Client: The target is a Devosia HxlR-family DNA-binding transcriptional regulator: MSKHIFKDRAAHVPEFCRPTVDVMAQFGGKWFLFVLGALQHGPRRFSELEESIEGISQRMLTLTLRSLERDGYVSRHVTPSIPPRVDYALTERGHSAMQPLTALHEWASQHTEGIVESRRRFDEGGV

The starting minibinder is: MLSKRQAVWMLAGIHWIYAVRNGDDAAARRYIRAFNEVFPGDDDDDDDDDDGLLDKYLEKLEENQ

Backbone model:
């Protein structure tokens, strides 16, 4: 971390937050986790994803897959048959991305009762 | 930060991931149907930031059991 960062118009702005926040915000996409989940067990064609994710439109699936491919969670493979076969698969990054969210959910589930009890005690003591 | 909609979307997505991982097709259908009942349509970016969105999702899960 050199001092040359201060040559900019935003010399005192922290560099650490914005790129990571942008990555984390993508996890809040409506269909992000549904598409990742549908690919957990191997490659799928577009029509197979559309069928497995009940309620997703072709438009939203297309946009979501493009976003996932752009950020390296999904790879698109074309087999040059007639007609061409296109498969989508999780990359290594795509597989790894689900683990932090499920781990956080598991931790929260384990601690919910204790946290609720702690809140109750604090609120009763705040009078 | 995350909106209340985005938090519920992530929760439903986590439910979905577990159900699909475990091969639990009935659970997967139950979660995705509850999700679609609360968040219908493709472009759902104009809804109120209702505190009740979580409760609505959970209520639909119970109804779809």
């Amino acid at each position: 971390m050199s001092k040359h960062i201060f040559k900019d118009r935003a010399a005192h702005v922290p560099e650490f937050c914005r790129p990571t926040v942008d990555v984390m915000a993508q996890f809040g996409g409506k269909w992000f986790l549904f598409v990742l989940g549908a690919l957990q067990h191997g490659p799928r064609r577009f029509s197979e994803l559309e069928e497995s994710i009940e309620g997703i439109s072709q438009r939203m699936l297309t946009l979501t897959l493009r976003s996932l491919e752009r950020d390296g969670y999904v790879s698109r493979h074309v087999t040059p048959s007639i007609p061409p076969r296109v498969d989508y698969a999780l990359t290594e990054r795509g597989h790894s991305a689900m683990q932090p969210l499920t781990a956080l959910h598991e931790w929260a589930s384990q601690h919910t009762e204790g946290i609720v009890e702690s809140r109750r005690r604090f609120d009763e003591g705040g009078v | 930060m995350l909106s209340k909609r985005q938090a519920v979307w992530m929760l439903a997505g986590i439910h979905w991931i577990y159900a699909v991982r475990n091969g639990d097709d009935a659970a997967a259908r139950r979660y995705i149907r509850a999700f679609n009942e609360v968040f219908p349509g493709d472009d759902d970016d104009d809804d109120d930031d209702d505190d009740g969105l979580l409760d609505k999702y959970l209520e639909k899960l119970e109804e779809n059991q």

Where do they meet?

Consultant: Binder helix 1 lies across the target's hydrophobic Leu33, Phe34 and Leu101, while helix 2 and the following loop reach target Lys30, Trp31 and Glu54. All structures and outcomes here are computed predictions, not measurements. Mutations are always in the binder, and the residues they touch are the target's.

Client: What about Leu2→Asn/Ile14→Met/Ile32→Val? Leu2 grazes Gly28, Ile14 meets Leu101 and His105, and Ile32 meets Phe34 and Glu54.

Consultant: Predicted affinity falls sharply, so the start remains the template, our best design so far. Asn2 loses contact, while Met14 adds Leu33 and Thr102 and Val32 adds Trp31. Wider contact apparently need not mean better fit.

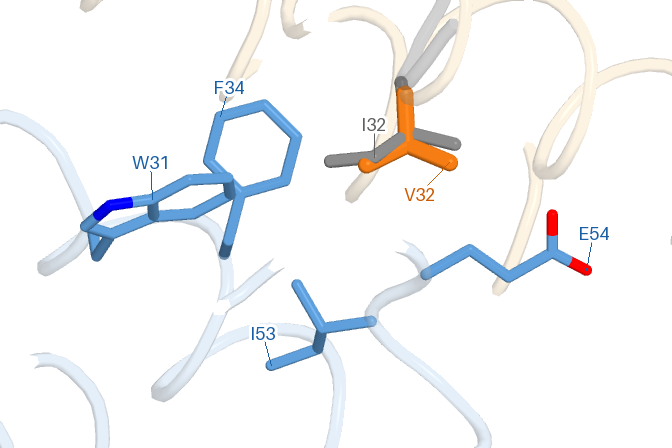
Ile32→Val beside target Trp31 and Phe34, with the old side chain gray, the new orange and target residues blue. In every panel, a dashed line is a polar contact in that particular model; only those that persist from model to model count as bonds in the text.

Client: And Ala12→Met/Arg21→Leu/Ile32→Trp? Ala12 skims Phe34, Arg21 hydrogen-bonds to Gln40 and His41, and Ile32 rests against Phe34.

Consultant: Predicted affinity decreases greatly, and no reliable binding arrangement emerges. Added bulk may crowd Phe34.

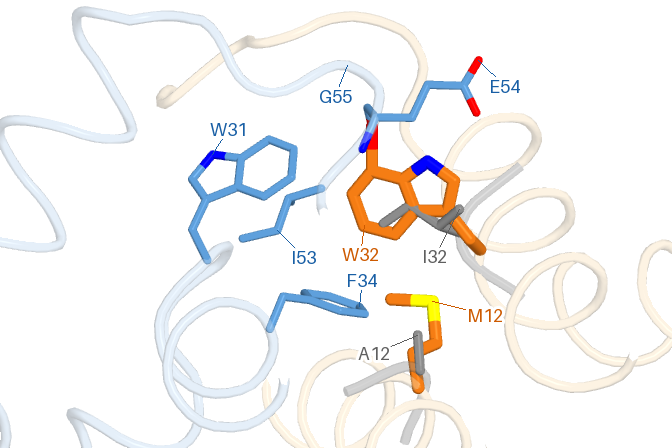
Ile32→Trp/Ala12→Met near target Trp31, Phe34 and Glu54.

Client: Gln6→Thr/Ala12→Leu/Gly13→Val? Gln6 touches Gly28; Ala12 and Gly13 brush Phe34, and Gly13 also Leu33.

Consultant: Predicted affinity falls steeply, leaving the binder's placement uncertain. Glycine has no side chain, so replacing it could push helix 1 away.

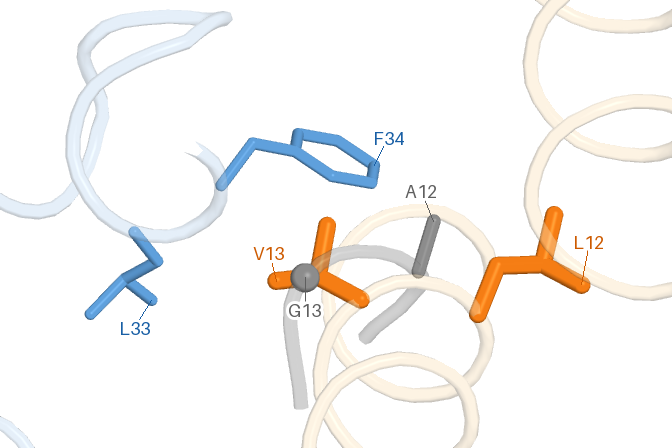
Gly13→Val/Ala12→Leu beside target Leu33 and Phe34.

Client: How about Ala12→Ser/Tyr18→His/Ile32→Lys? Ala12 and Ile32 border Phe34; Tyr18 hydrogen-bonds to Glu106 and Thr102's backbone.

Consultant: There is a large decrease in predicted affinity. His18 touches Thr102 without those bonds. Lys32 leaves Phe34 and bonds to Ser52's backbone, while binder Trp16 loses Ser52 and Ile53. Reduced hydrophobic cover probably contributes.

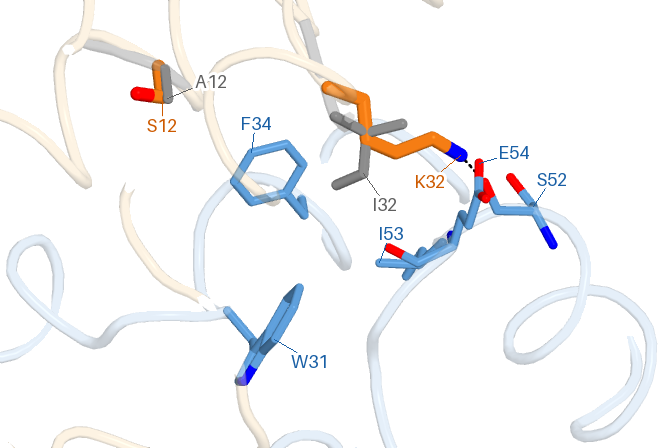
Ile32→Lys/Ala12→Ser near target Phe34 and Ser52.

Client: Ala12→Leu/Pro40→Val/Asp42→Tyr? Ala12 skims Phe34, Pro40 skims Lys30, and Asp42 bonds to Ser57 and touches Met60.

Consultant: Predicted affinity falls a long way. Leu12 and Val40 remain marginal contacts, and Tyr42 trades Ser57 and Met60 for a backbone bond to Lys30. Aspartate may anchor this loop better.

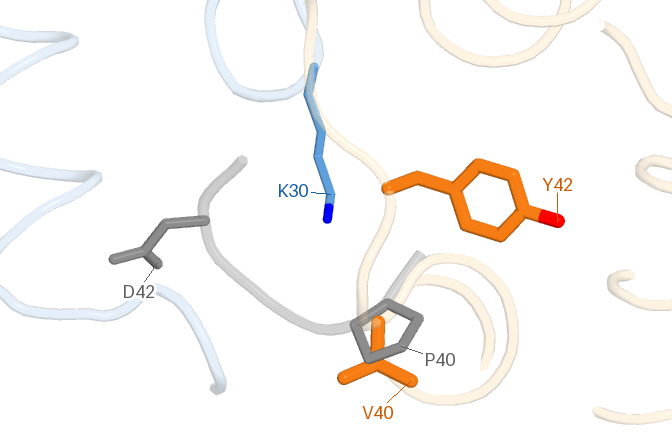
Asp42→Tyr/Pro40→Val near target Lys30, with the old binder overlaid on the new pose.

Client: What of Ala12→Met/Gly13→Phe/Ile32→Val, all bordering Phe34?

Consultant: Predicted affinity decreases sharply, with no dependable pose. A ring at position 13 plausibly lacks room, though the other mutations could share the blame.

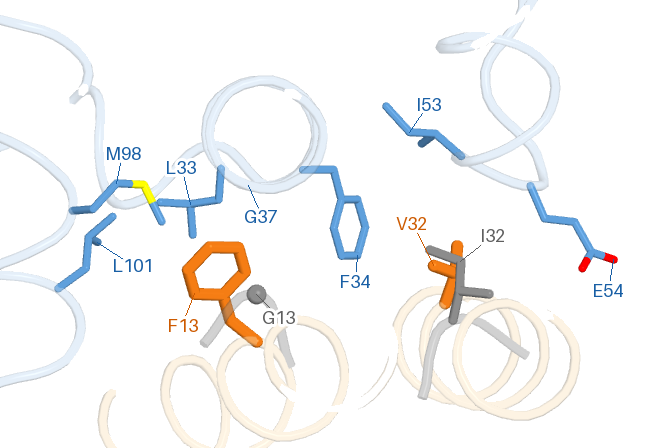
Ile32→Val/Gly13→Phe near target Leu33, Phe34 and Leu101.

Client: Trp9→Gln/His15→Gln/Arg21→Lys? Trp9 lies against Lys30, His15 grazes His105, and Arg21 bonds to Gln40 and His41.

Consultant: Predicted affinity rises, and this variant becomes the template. Gln9 keeps Lys30 and hydrogen-bonds to Gly28's backbone, Gln15 stays peripheral, and Lys21 gives up arginine's bonds. Binder Trp16 shifts from Ser52 and Ile53 toward Ala38. An amide may suit the backbone exposed at Gly28, but no mutation is isolated.

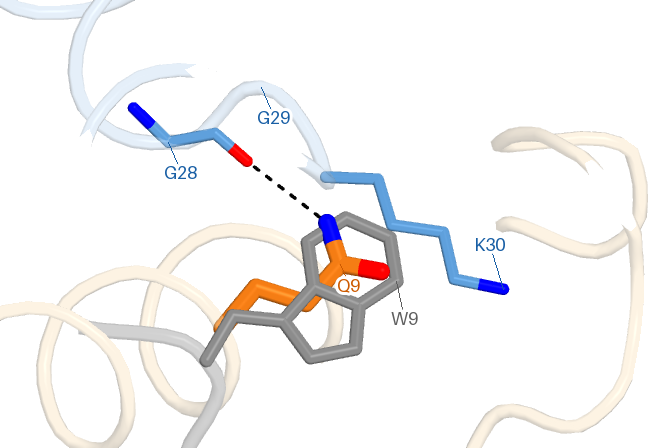
Trp9→Gln beside target Gly28, Gly29 and Lys30.

Client: And Met1→Lys/Leu2→Ile/Arg33→Leu? In this template Met1 touches Val21, Leu2 touches Ala25, and Arg33 just reaches Glu54.

Consultant: Predicted affinity decreases. Ile2 and Leu33 keep similar contacts, but Lys1 leaves Val21 and binder Trp16 loses Gly37 and Ala38. Lost nonpolar packing is a possible cause.

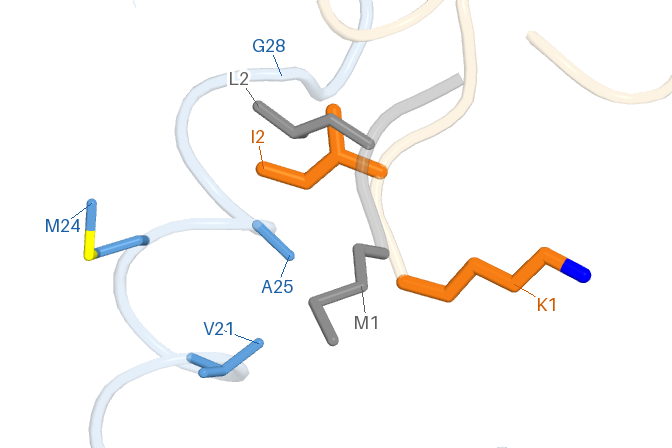
Leu2→Ile/Met1→Lys near target Val21 and Ala25.

Client: Leu2→Phe/Val20→Ile/Lys21→Ala? Leu2 meets Ala25, Val20's backbone bonds to His41, and Lys21 brushes Gln40, His41 and Thr102.

Consultant: Predicted affinity is essentially unchanged, so the template stays. Phe2 adds Gly28, Ile20 keeps the backbone bond, and Ala21 makes little contact. Lysine's side chain seems dispensable, unless effects cancel.

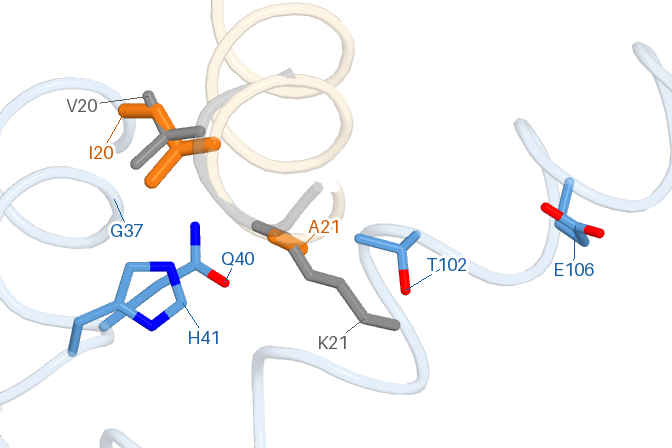
Val20→Ile/Lys21→Ala near target Gln40 and His41.

Client: What about Ile14→Val/Trp16→Phe/Val20→Gln? Ile14 meets Leu101 and His105, Trp16 covers Phe34, Gly37 and Ala38, and Val20 bonds to His41.

Consultant: Predicted affinity falls. Val14 and Gln20 keep their partners, but Phe16 misses Ala38. The smaller side chains at 14 and 16 probably fill the surface less well.

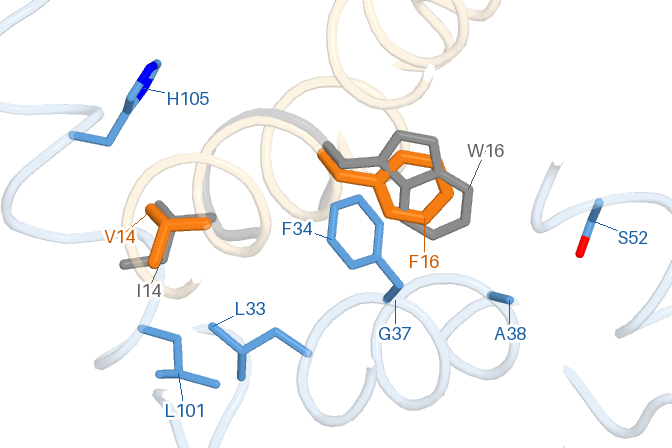
Trp16→Phe/Ile14→Val near target Phe34, Ala38 and Leu101.

Client: Met10→Trp/Ile14→Asn/Gly41→Val? Met10 sits against Phe27 and Gly28, Ile14 against Leu101 and His105, and Gly41's backbone bonds to Lys30.

Consultant: The fall in predicted affinity is large. Trp10 moves to Leu33 and Leu101, Asn14 swaps Leu101 for Thr102, and Val41 keeps its bond. Binder Asp42 loses Ser57 and Arg59. Uncovering Phe27, adding polarity near Leu101 and shifting the loop could each cost something.

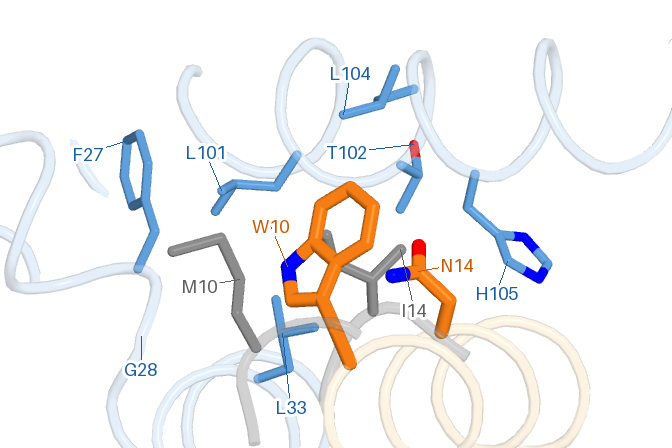
Met10→Trp/Ile14→Asn near target Phe27, Leu101 and His105.

Client: And Gly13→Thr/Tyr18→Phe/Arg33→Pro? Gly13 skims Leu33 and Phe34, Tyr18 lies along Thr102, His105 and Glu106, and Arg33 grazes Glu54.

Consultant: Predicted affinity decreases steeply, and the modelled complex is unreliable. Threonine may crowd the target, while proline may disrupt helix 2.

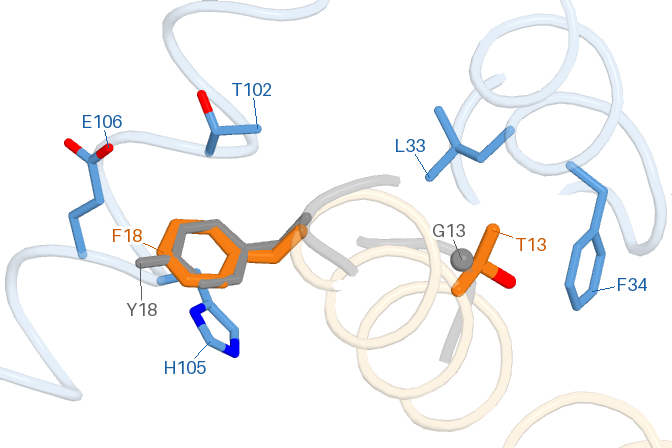
Tyr18→Phe/Gly13→Thr near target Phe34, Thr102 and Glu106.

Client: Gly13→Met/Gln15→Asn/Ile17→Leu? Gly13 brushes Leu33 and Phe34, Gln15 brushes His105, and Ile17 contacts Leu33, Gly37, Gln40 and Thr102.

Consultant: Predicted affinity falls sharply, without a trustworthy pose. Every Gly13 replacement so far shares that result, suggesting a tight space, although none comes alone.

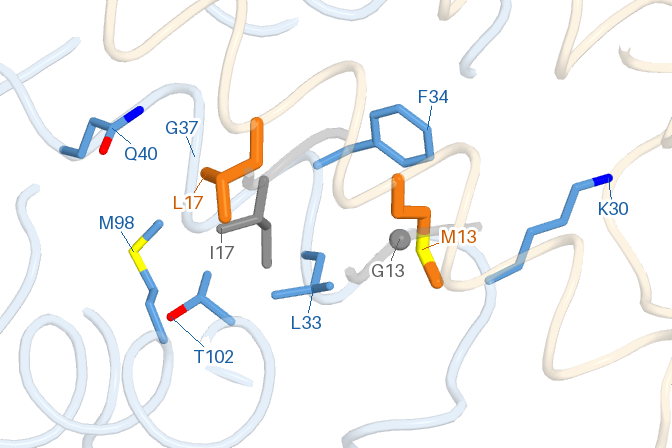
Ile17→Leu/Gly13→Met near target Leu33, Phe34 and Gly37.

Client: How about Ala12→Gly/Ile14→Met/Lys21→Tyr? Ala12 skims Phe34, Ile14 meets Leu101 and His105, and Lys21 sits loosely by Gln40.

Consultant: Here predicted affinity decreases. Met14 trades His105 for Leu104, Tyr21 settles against Thr102, and binder Phe35 loses Trp31. Gly12 still skims Phe34 but may loosen the helix, and methionine may fit less snugly than isoleucine.

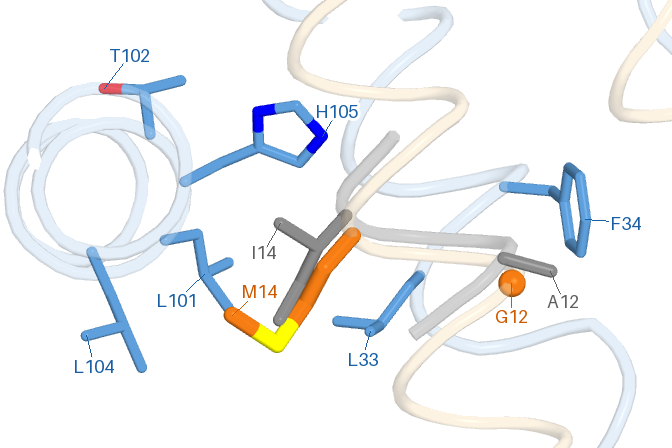
Ile14→Met/Ala12→Gly near target Phe34, Leu104 and His105.

Client: Ala12→Phe/Ile32→Phe/Phe35→Tyr? All border Phe34; Ile32 also meets Ile53 and Glu54, and Phe35 meets Lys30 and Trp31.

Consultant: Predicted affinity decreases greatly, and the binder finds no convincing placement. Enlarging all three probably overfills the space around Phe34.

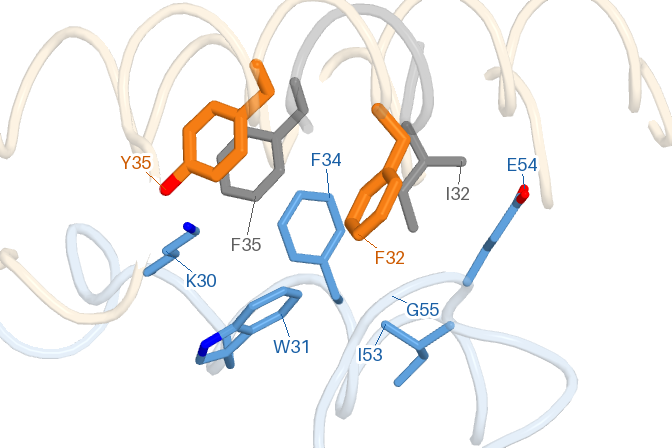
Ile32→Phe/Phe35→Tyr near target Trp31, Phe34 and Ile53.

Client: And Ala7→Gln/Asp51→Pro/Asp55→Pro, where no original residue steadily touches the target?

Consultant: Predicted affinity increases, making this the template. The new residues make no steady contact either. An unfavorable approach of binder Arg5 to target Lys30 disappears, but so do some loop contacts. Prolines might restrain the flexible chain; the contacts give no clear explanation.

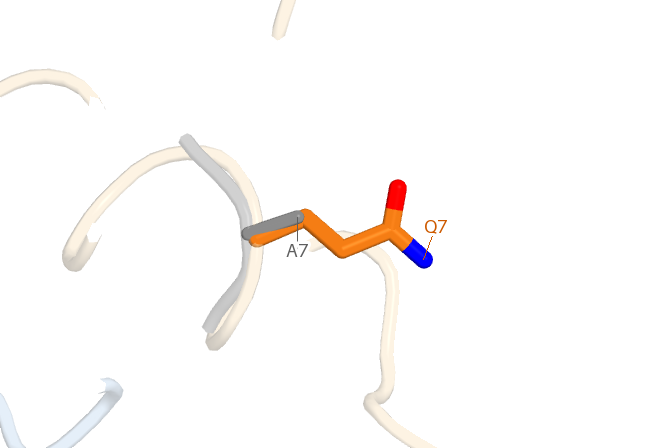
Ala7→Gln, with no target residue close enough to draw.

Client: Asp25→Thr/Asp46→Val/Glu59→Arg? These binder positions also lack steady target contact.

Consultant: Predicted affinity rises, and the template takes these mutations. They stay off the interface, while binder Asp44 gains a salt bridge to Lys30. Trimming the binder's excess negative charge may help its acidic loop settle.

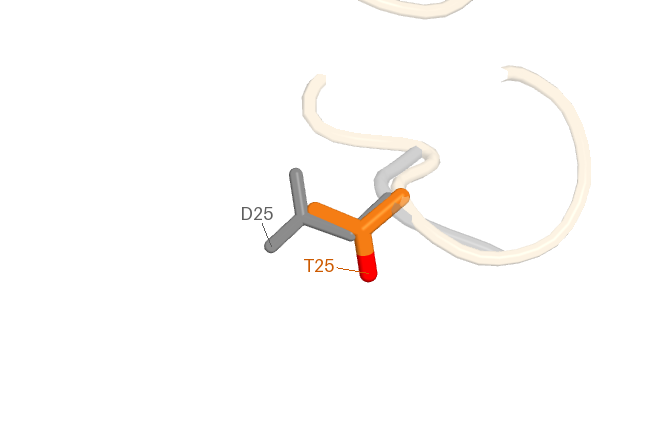
Asp25→Thr, with no target residue within drawing range.

Client: What about Gln9→Asp/Trp16→Leu/Lys21→Leu? Gln9 bonds to Gly28, Trp16 covers Phe34, Gly37 and Ala38, and Lys21 grazes Gln40.

Consultant: Predicted affinity falls steeply, with no credible pose. Aspartate cannot donate a hydrogen bond as glutamine does, and leucine offers less surface than tryptophan; either might matter.

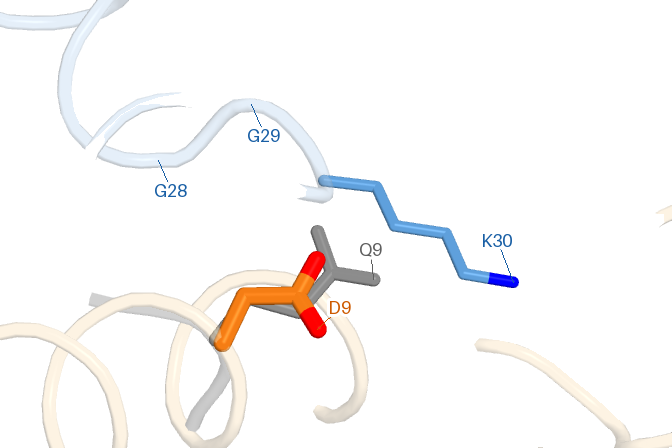
Gln9→Asp beside target Gly28 and Lys30.

Client: Arg33→Gln/Asn36→Tyr/Phe39→Tyr? Arg33 now forms a salt bridge with Glu54, Asn36 bonds to Glu54's backbone, and Phe39's backbone bonds to Lys30.

Consultant: Predicted affinity decreases sharply. Gln33 hardly reaches Glu54, Tyr36 moves to Trp31 and Gly55, and Tyr39 keeps its bond. The new packing seemingly cannot replace the polar hold on Glu54.

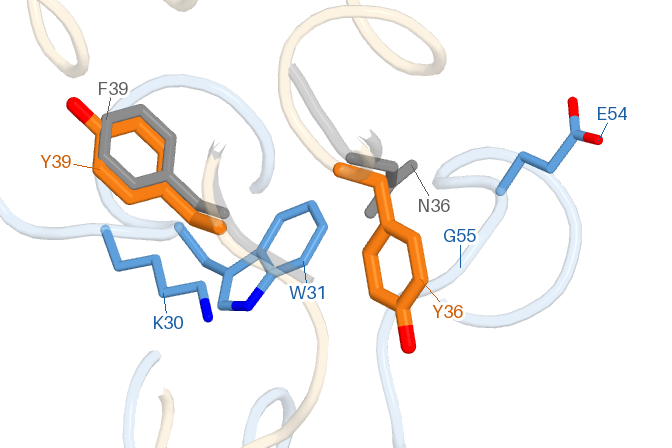
Asn36→Tyr/Phe39→Tyr near target Lys30, Trp31 and Glu54.

Client: Which design is best overall?

Consultant: The one combining Trp9→Gln/His15→Gln/Arg21→Lys, Ala7→Gln/Asp51→Pro/Asp55→Pro and Asp25→Thr/Asp46→Val/Glu59→Arg. Its interface is confidently modelled, and its predicted affinity is far above the start's: MLSKRQQVQMLAGIQWIYAVKNGDTAAARRYIRAFNEVFPGDDDDVDDDDPGLLPKYLRKLEENQ

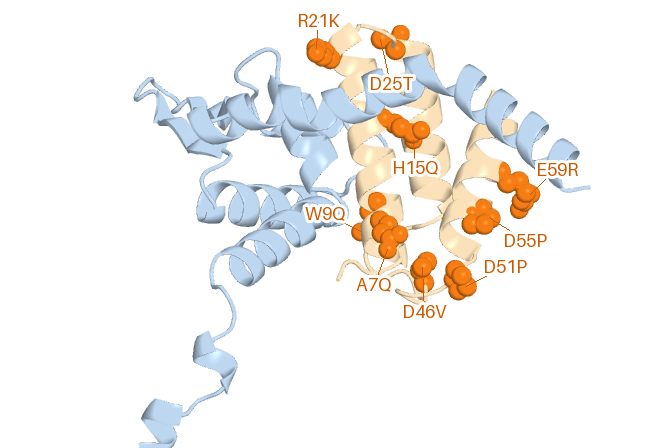
The final complex, target pale blue and binder pale orange, with side chains that differ from the start as orange spheres.

Client: So what does this target want?

Consultant: The predictions favor closely fitted hydrophobic side chains: binder Met10 against target Phe27, Ile14 against Leu101, Ile17 against Leu33, and Trp16, Ile32 and Phe35 around Phe34, with Tyr18 along Thr102 and His105. At the rim they favor polar partners: binder Gln9 for target Gly28, Arg33 and Asn36 for Glu54, Asp42 for Ser57 and Arg59, and Asp44 for Lys30. Fewer acidic residues away from the interface may also help.

Because mutations come in groups, individual preferences remain inferences. Still, the predictions favor keeping binder Ala12 and Gly13, and avoiding extra bulk around target Phe34, a smaller residue at binder position 16, or loss of the polar contacts with target Glu54 and Ser57.